The starting design is a nanobody that sits against a largely helical face of a bacterial acyl-CoA dehydrogenase C-terminal domain-containing protein. All structures and effects described here come from computation and have not been checked by measurement.

Target: MSAIKELFTEFYLASPRSALRTAAGYTRNPTRPCPHGGDNKASATEEWYILEAYGTLQSRLWAAEALADAAGAELARLLHAADRDSVTAQQRGEAAVRVAAAKQVAVDVGLEIGNRVFEVTGARATANTVGLDIFWRNIRTHSLHDPVAYKRREVGEYALLGRVPEASWYT

Starting nanobody: EVQLVESGGGLVQAGGSLRLSCAASGSTFYALLMGWYRQAPGKQRVVVASITRSGRAEYSNSVKGRFTISRDNAKNTVYLQMNSLKPEDTAVYYCWLIDPFFNFYWGQGTQVTVSS

Modelled complex:
Amino acid sequence: MSAIKELFTEFYLASPRSALRTAAGYTRNPTRPCPHGGDNKASATEEWYILEAYGTLQSRLWAAEALADAAGAELARLLHAADRDSVTAQQRGEAAVRVAAAKQVAVDVGLEIGNRVFEVTGARATANTVGLDIFWRNIRTHSLHDPVAYKRREVGEYALLGRVPEASWYT
Amino acid sequence: EVQLVESGGGLVQAGGSLRLSCAASGSTFYALLMGWYRQAPGKQRVVVASITRSGRAEYSNSVKGRFTISRDNAKNTVYLQMNSLKPEDTAVYYCWLIDPFFNFYWGQGTQVTVSS
């Protein structure tokens, strides 16, 4: 039984981290090594391009998570401020910029991981019975509720012009 | 749909302890930030504690030193250990979470009553 089938009940908890972990399980077993490399490798985990892809995707995941954690910590700090009524519009706006940056990077990295995991799991992993495409679908669907382009503009206005957005949902 | 289910509330004497838990089900994504609010009768909701994905906790001054927040990321569950409870801790306790896209979700709440 595929480890991916055992994770069907968790697709509502899908995240870029879960997608990458699930794909890694599949790459270790049963993904086959490339027959065209001219060497006699025992498993796909010995393929240089698979190792390179996992290095890239893991690094992008960590970067996205670190940015989200920093924005979350800033938001938590504002939520707990003993003088919350004295938190300025500028401080709220700067936190909103950090949230916007973290949000759009999480979407970009999540979609990249959701697409590229097939480069490292092989054609058989695209089968409906494997279900690896559910991670991309969940990330894509979730990301369309709020246009990422507006979040990029918010960050750009701050970076270039020093402007902050109105922070409405956590004021 | 995301559902947050609080448990562990109840009636306790002053000086006692309770442990609240809150599990997220149906969530599309892991919880980036989790926490607790409380609302005493006739009062506004106030933040109690929050915890980041990495485990960094923050507390309101009224509970610092008495309450401990923790989380189990694998279960997407947050806990609030409440020690040295006082009558002023009497409230409905609501858990909340923020997903990686910064959407907020709240639970239905669990009653905590501290008798003198």

Numbering runs sequentially along each chain, with no antibody scheme, and residues belong to the nanobody unless labelled as the target's. In CDR1, F29 rests against target A14, S15, I139 and H142, while L32 and L33 lie along an alanine-rich target helix. In CDR2, R53 forms salt bridges with target E65 and D69, and S50 hydrogen-bonds to target H80. From CDR3, F101 covers target A106, V107 and H142, and F102 covers target A71, V99 and A102. Each step modifies the working design, the best one so far, and is compared with it.

The first step, S50N+D99N, is expected to reduce affinity sharply. The model can no longer place the nanobody with confidence, so there are no new contacts to read. S50 had hydrogen-bonded to target H80, and the longer asparagine may not fit that geometry. D99 only grazed target H142, but the loss of its charge could also matter.

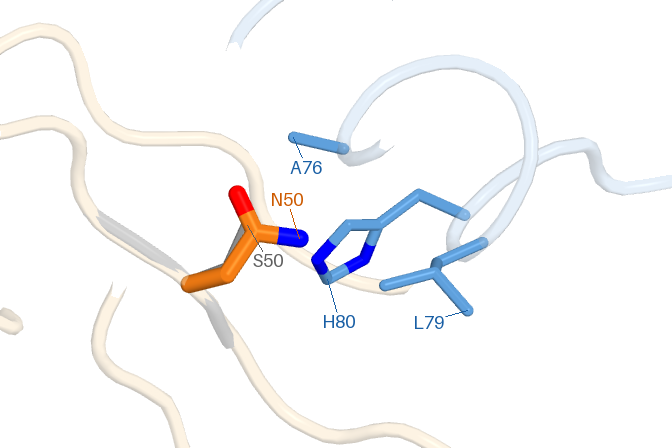
S50N near target A76, L79 and H80, laid onto the earlier pose, with the old side chain gray, the new one orange and target residues blue. Throughout, dashed lines are the polar contacts of just the one model drawn; the text goes by what most predictions agree on, which may be fewer bonds.

With F29L+L33T+Y59T+Y105L, predicted affinity decreases greatly, and no reliable pose emerges. The substitutions remove the F29 ring from its patch around target I139 and put a smaller, more polar residue where L33 met target A76. Both could cost nonpolar contact, whereas the two tyrosines were at the margin of the interface.

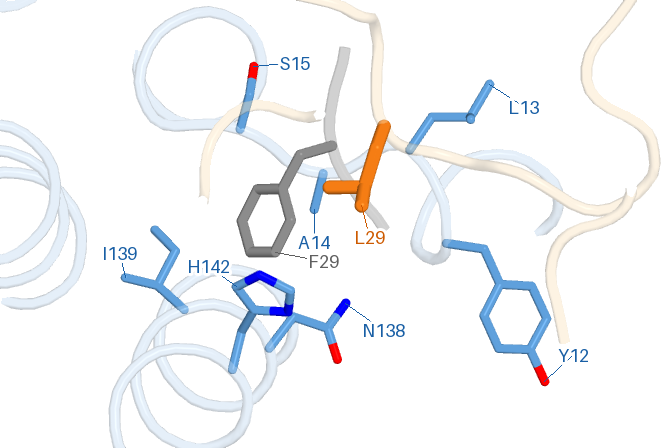
F29L near target A14, S15, I139 and H142, laid onto the earlier pose.

S27Y+L32R+R53K+F102Y is computed to be strongly unfavorable, leaving the binding mode uncertain. F102Y adds a hydroxyl to a ring surrounded by target alanines and valine, whose side chains cannot hydrogen-bond. L32R brings a long, charged residue to target A68 and D69, and R53K alters the salt-bridging group. Their separate effects are unknown.

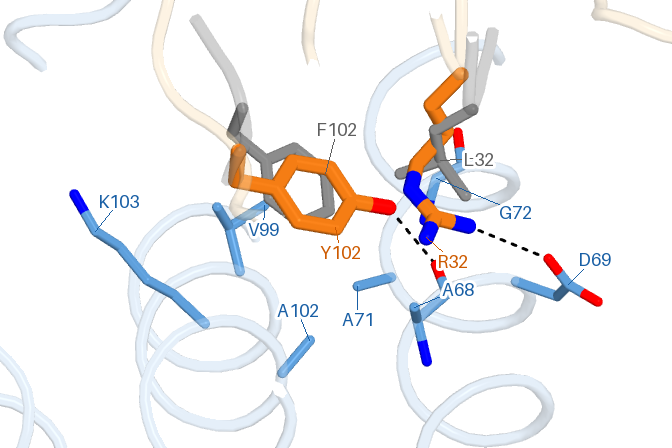
F102Y and L32R with target A68, D69, A71, V99 and A102.

For F29I+T52Y+E58S+D99N, the predicted effect is strongly negative, again without a dependable pose. T52 lay against target A73, where a tyrosine may be too bulky. E58S shortens a side chain that reached target H80, and F29I trades a flat ring for a branched chain. The starting design remains the working design.

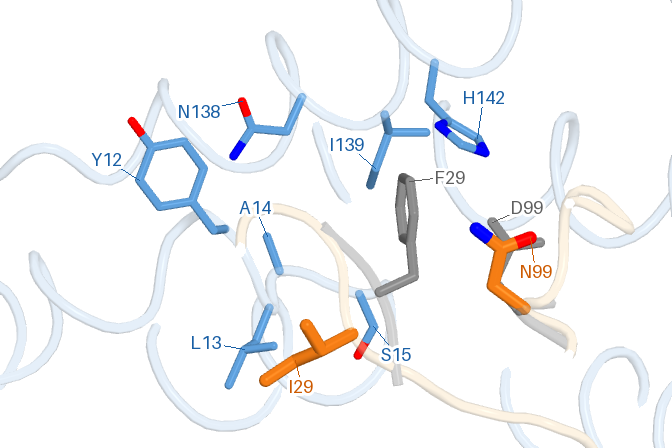
F29I and D99N near target Y12, I139 and H142, laid onto the earlier pose.

Y30R+L32I+P100I+N103D is expected to enhance affinity. The pose shifts, and I100 settles against target E65 and A106, where proline had only brushed A106. D103 hydrogen-bonds to target H142, turning a glancing contact into a specific one, and F102 extends to target A68. I32 keeps target A68 but leaves D69, while R30 is only lightly engaged with target E65. The CDR3 contacts offer the likeliest explanation, though no substitution is tested alone. All four enter the working design.

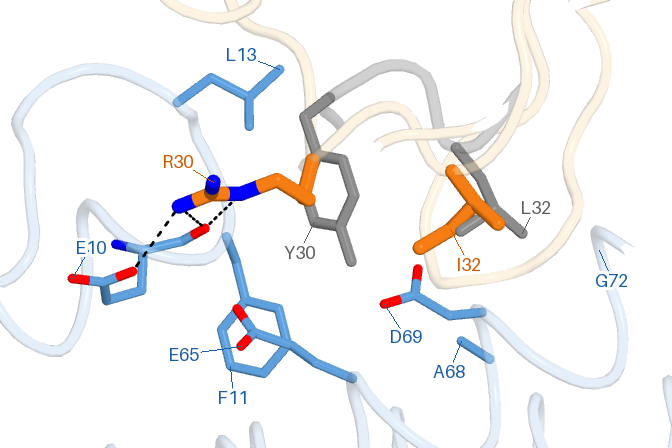
Y30R and L32I with target L13, E65, A68 and D69.

A31V+S50N+I98M+F104W is predicted to be very harmful, and the model finds no convincing placement. A31 and F104 had no lasting target contact, and I98 only skimmed target L75. S50 is the one well-engaged residue replaced, which again suggests that asparagine suits target H80 poorly, although larger side chains could also disturb the loops.

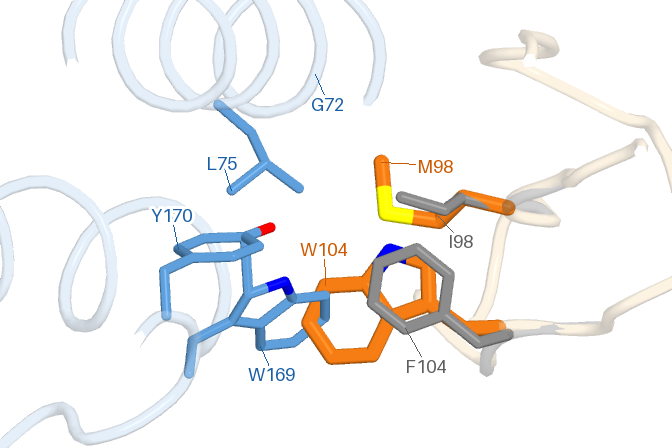
F104W and I98M near target L75, W169 and Y170, laid onto the earlier pose.

After T28V+F29L+I32V+L33F, predicted affinity decreases steeply and the pose becomes unreliable. This step rewrites much of CDR1, trimming the side chain on target A68 and enlarging the one on target A76. All four new residues are hydrophobic, so nonpolar character alone does not seem to be enough here.

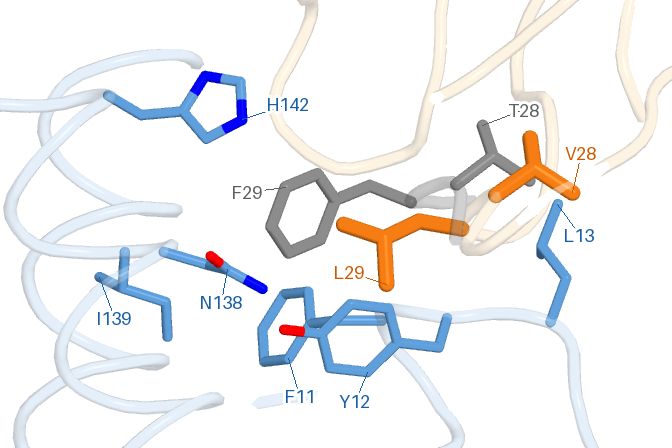
T28V and F29L near target F11, Y12 and I139, laid onto the earlier pose.

R30I+A31I+S50Q+F101H is computed to be highly unfavorable, with no trustworthy complex to inspect. Histidine is smaller and more polar than the phenylalanine that covered target A106, V107 and H142. Glutamine, like asparagine, may be too long to take over the bonds from S50 to target H80.

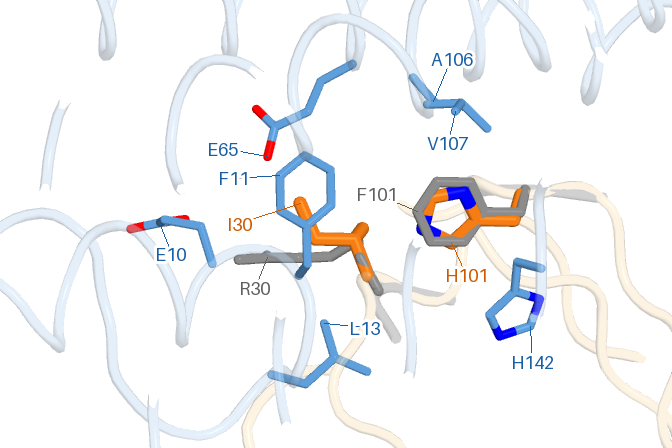
F101H and R30I near target E65, A106, V107 and H142, laid onto the earlier pose.

R56W+W96F is predicted to be harmless, but brings no gain. R56 had lightly touched target A73 and R77, and W96 had leaned on target L79; neither replacement keeps a steady contact. The pose shifts and R30 gains a salt bridge with target E65, which may offset the losses. The working design is unchanged.

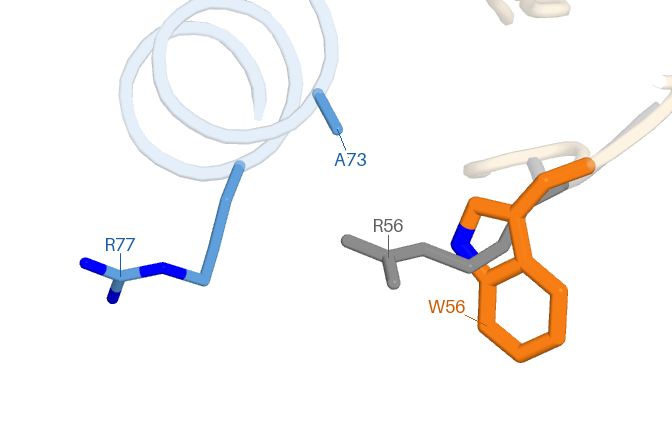
R56W with target A73 and R77.

The predicted effect of L33K+D103P+F104L+Y105L is severely negative, and the model settles on no clear arrangement. Lysine puts a charge where leucine met the methyl group of target A76. Proline cannot reproduce the hydrogen bond from D103 to target H142, and it also constrains the CDR3 backbone. The other two positions had no steady contact to lose.

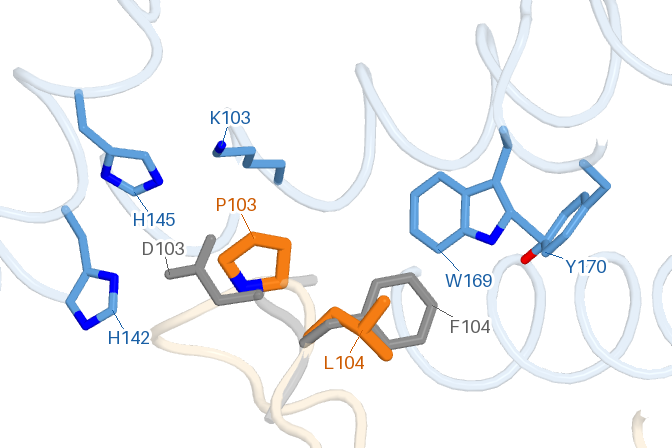
D103P and F104L near target K103, H142 and W169, laid onto the earlier pose.

I32F+L33I+R53E+D103E is expected to reduce affinity. The nanobody adopts a different pose, with F32 on target E6, L7 and F11, and I33 on target A3 and I4. E103 bonds to target S168 instead of H142. R53 had formed a salt bridge with target D69, so reversing its charge plausibly disfavors the old pose, and even in the new one E53 lies near the like charge of target E10.

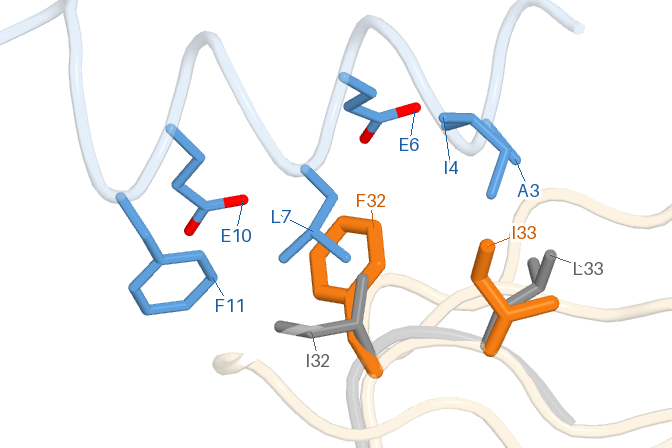
I32F and L33I with target A3, I4, L7 and F11, the old binder laid onto the new pose.

With A31V+F102Q+F104M+Y105T, predicted affinity decreases. F102 had spanned target A68, A71, G72, V99 and A102, whereas glutamine lies against target A96, V99 and W169. As the pose shifts, I32 gains target G72, L75 and V99, but the R53 salt bridge is lost, as are the contacts of I100 with target E65 and F101 with target A106. The other replaced residues had no steady contacts, so losing the F102 ring is the likeliest cause.

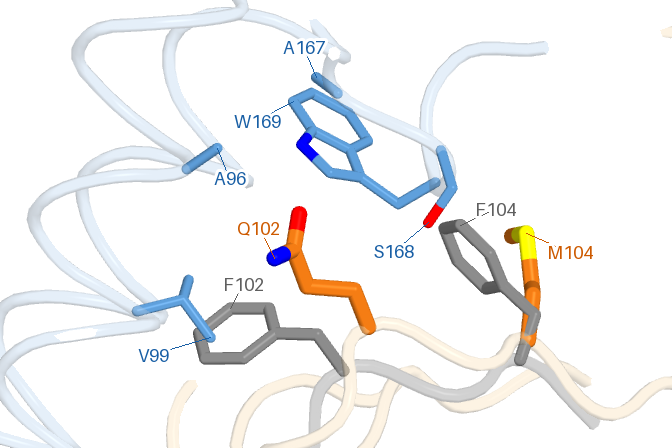
F102Q and F104M with target A96, V99 and W169, the old binder laid onto the new pose.

L33W+Y59N+I98L+F101W is expected to reduce affinity drastically, and no pose is well supported. Tryptophan replaces both the leucine on target A76 and the phenylalanine on target A106, V107 and H142. Those sites may lack room for a double ring, although the two peripheral substitutions cannot be excluded.

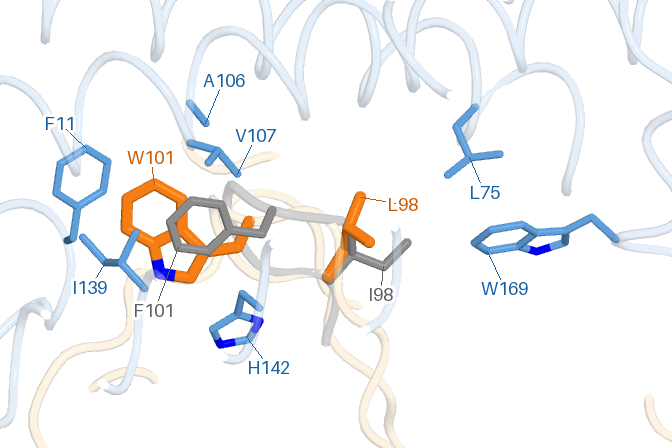
F101W and I98L near target L75, A106, V107 and H142, laid onto the earlier pose.

T28D+L33I is computed to be favorable. T28 had no lasting contact, but in a shifted pose D28 forms a salt bridge with target R21 and backbone hydrogen bonds with target S15 and S18. Aspartate suits this arginine-bearing helix. I33 reaches target G72 and L75 as well as A76, while F101 gains target P16 and F102 gains target L75. One possible cost is that R30 now approaches the like-charged target R17. L33I also appeared in the set that moved the nanobody elsewhere, showing that a combined result is no verdict on each member. Both substitutions join the working design.

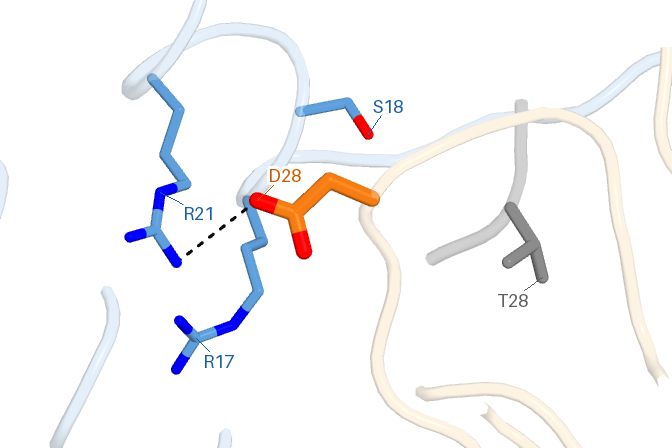
T28D with target R17, S18 and R21, the old binder laid onto the new pose.

F29Y+Y105L leaves predicted affinity about the same. By now F29 only brushes target S15 and S18, and tyrosine similarly brushes target F11. Position 105 stays clear of the target. R53 gains a salt bridge with target E65 but also nears the positive target R17, effects that may cancel. Neither substitution is kept.

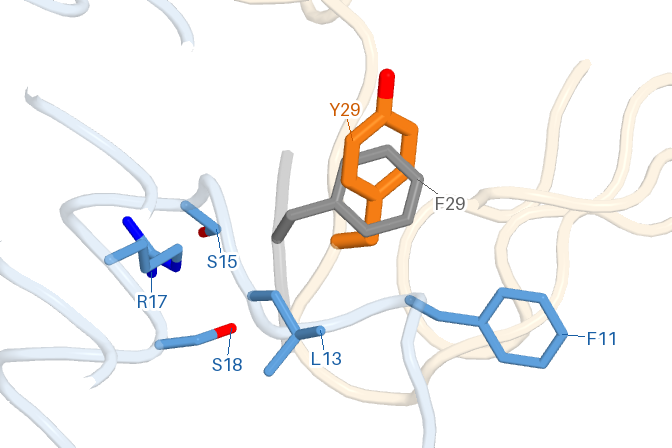
F29Y with target F11, S15, R17 and S18.

With R53S+I98V, predicted affinity increases. The salt bridge from R53 to target D69 gives way to side-chain and backbone hydrogen bonds from S53, and T52 and S54 now bond to the same aspartate. A short side chain probably lets the CDR2 turn close around the carboxylate, and several well-placed hydrogen bonds can outweigh one exposed charge pair. V98 loses a faint contact with target L75, and I33 loses target L75 and A76. The contacts point to R53S, though it is not isolated, and both substitutions are carried forward.

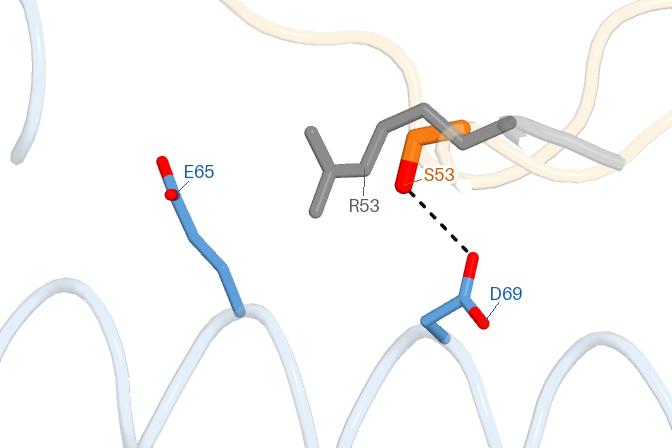
R53S with target E65 and D69.

F29K+R30K+S53D+F102H is predicted to be very harmful, and confidence in the pose is lost. S53D places a negative charge where serine bonded to target D69. F102H puts a polar ring into a broad, mostly nonpolar site, and F29K removes an aromatic contact with target Y12. R30K, meanwhile, keeps a positive charge near target R17.

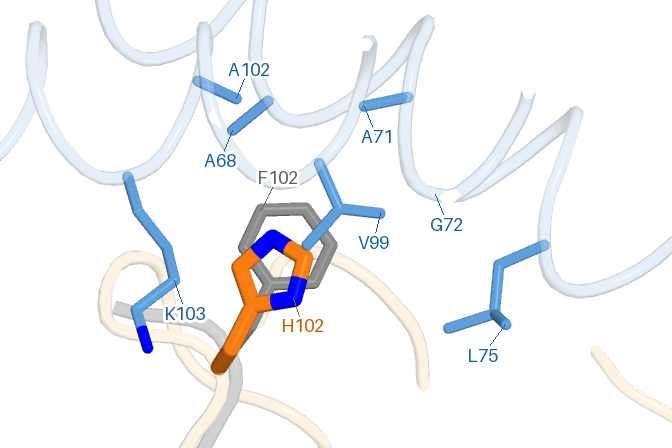
F102H near target A68, A71, L75, V99 and A102, laid onto the earlier pose.

For S27Y+I32N+I100N+F104Q, the predicted effect is negative. Several contacts appear: Y27 meets target L7 and F8, N32 bonds to the backbone of target A68, Q104 meets target W169, R30 pairs with target E65, and W96 returns to target L79. However, I100 had nestled among target P16, A64, E65 and A106, and asparagine only skims P16 and A106. V2 and F29 also leave target Y12, and R56 loses its bond to the backbone of target D69. The additions, mostly at the rim, apparently do not make up for these losses.

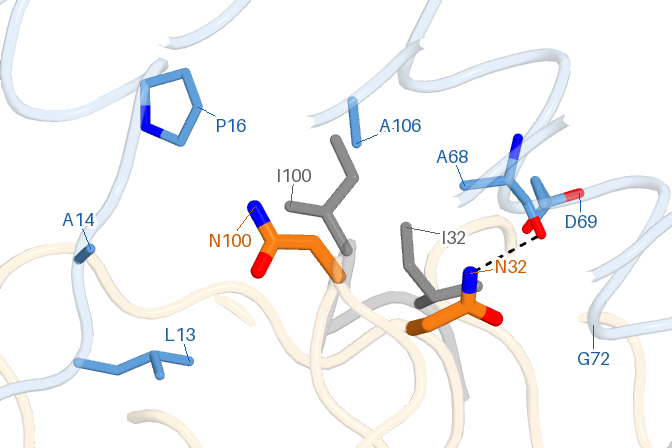
I100N and I32N with target P16, A68, D69 and A106.

The best design overall is the start plus T28D+Y30R+L32I+L33I+R53S+I98V+P100I+N103D. Its interface is modelled with confidence, and its predicted affinity is far higher than that of the starting nanobody.

Final nanobody: EVQLVESGGGLVQAGGSLRLSCAASGSDFRAIIMGWYRQAPGKQRVVVASITSSGRAEYSNSVKGRFTISRDNAKNTVYLQMNSLKPEDTAVYYCWLVDIFFDFYWGQGTQVTVSS

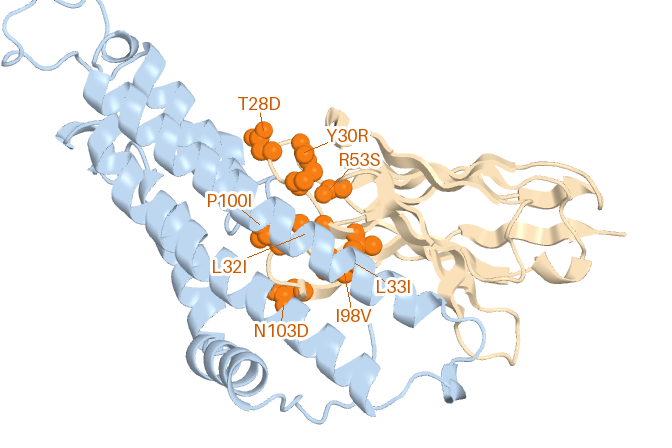
The whole final complex, with the target pale blue, the nanobody pale orange and the side chains that differ from the start as orange spheres.

Against this target, the predictions favor a hydrophobic CDR3 tip: isoleucine at 100 against target P16, A64 and A106, phenylalanine at 101 against target V107 and H142, and phenylalanine at 102 between the helices bearing target A71 and A102. In CDR1, they favor isoleucines at 32 and 33 over target A68 and G72, with either phenylalanine or tyrosine tolerated at 29.

Around this core, they favor short polar side chains. T52, S53 and S54 surround target D69, supported by a salt bridge from R56. S50 and framework S60 bond to target H80, D99 to target Y12, and D103 to target H142, while D28 sits against target S18.

The predictions argue against polar replacements at 100 to 102, large rings at 32 and 33, tryptophan at 101, longer side chains at 50 and a negative charge at 53. Because these substitutions were all tried in combination, each warning is an inference about its position.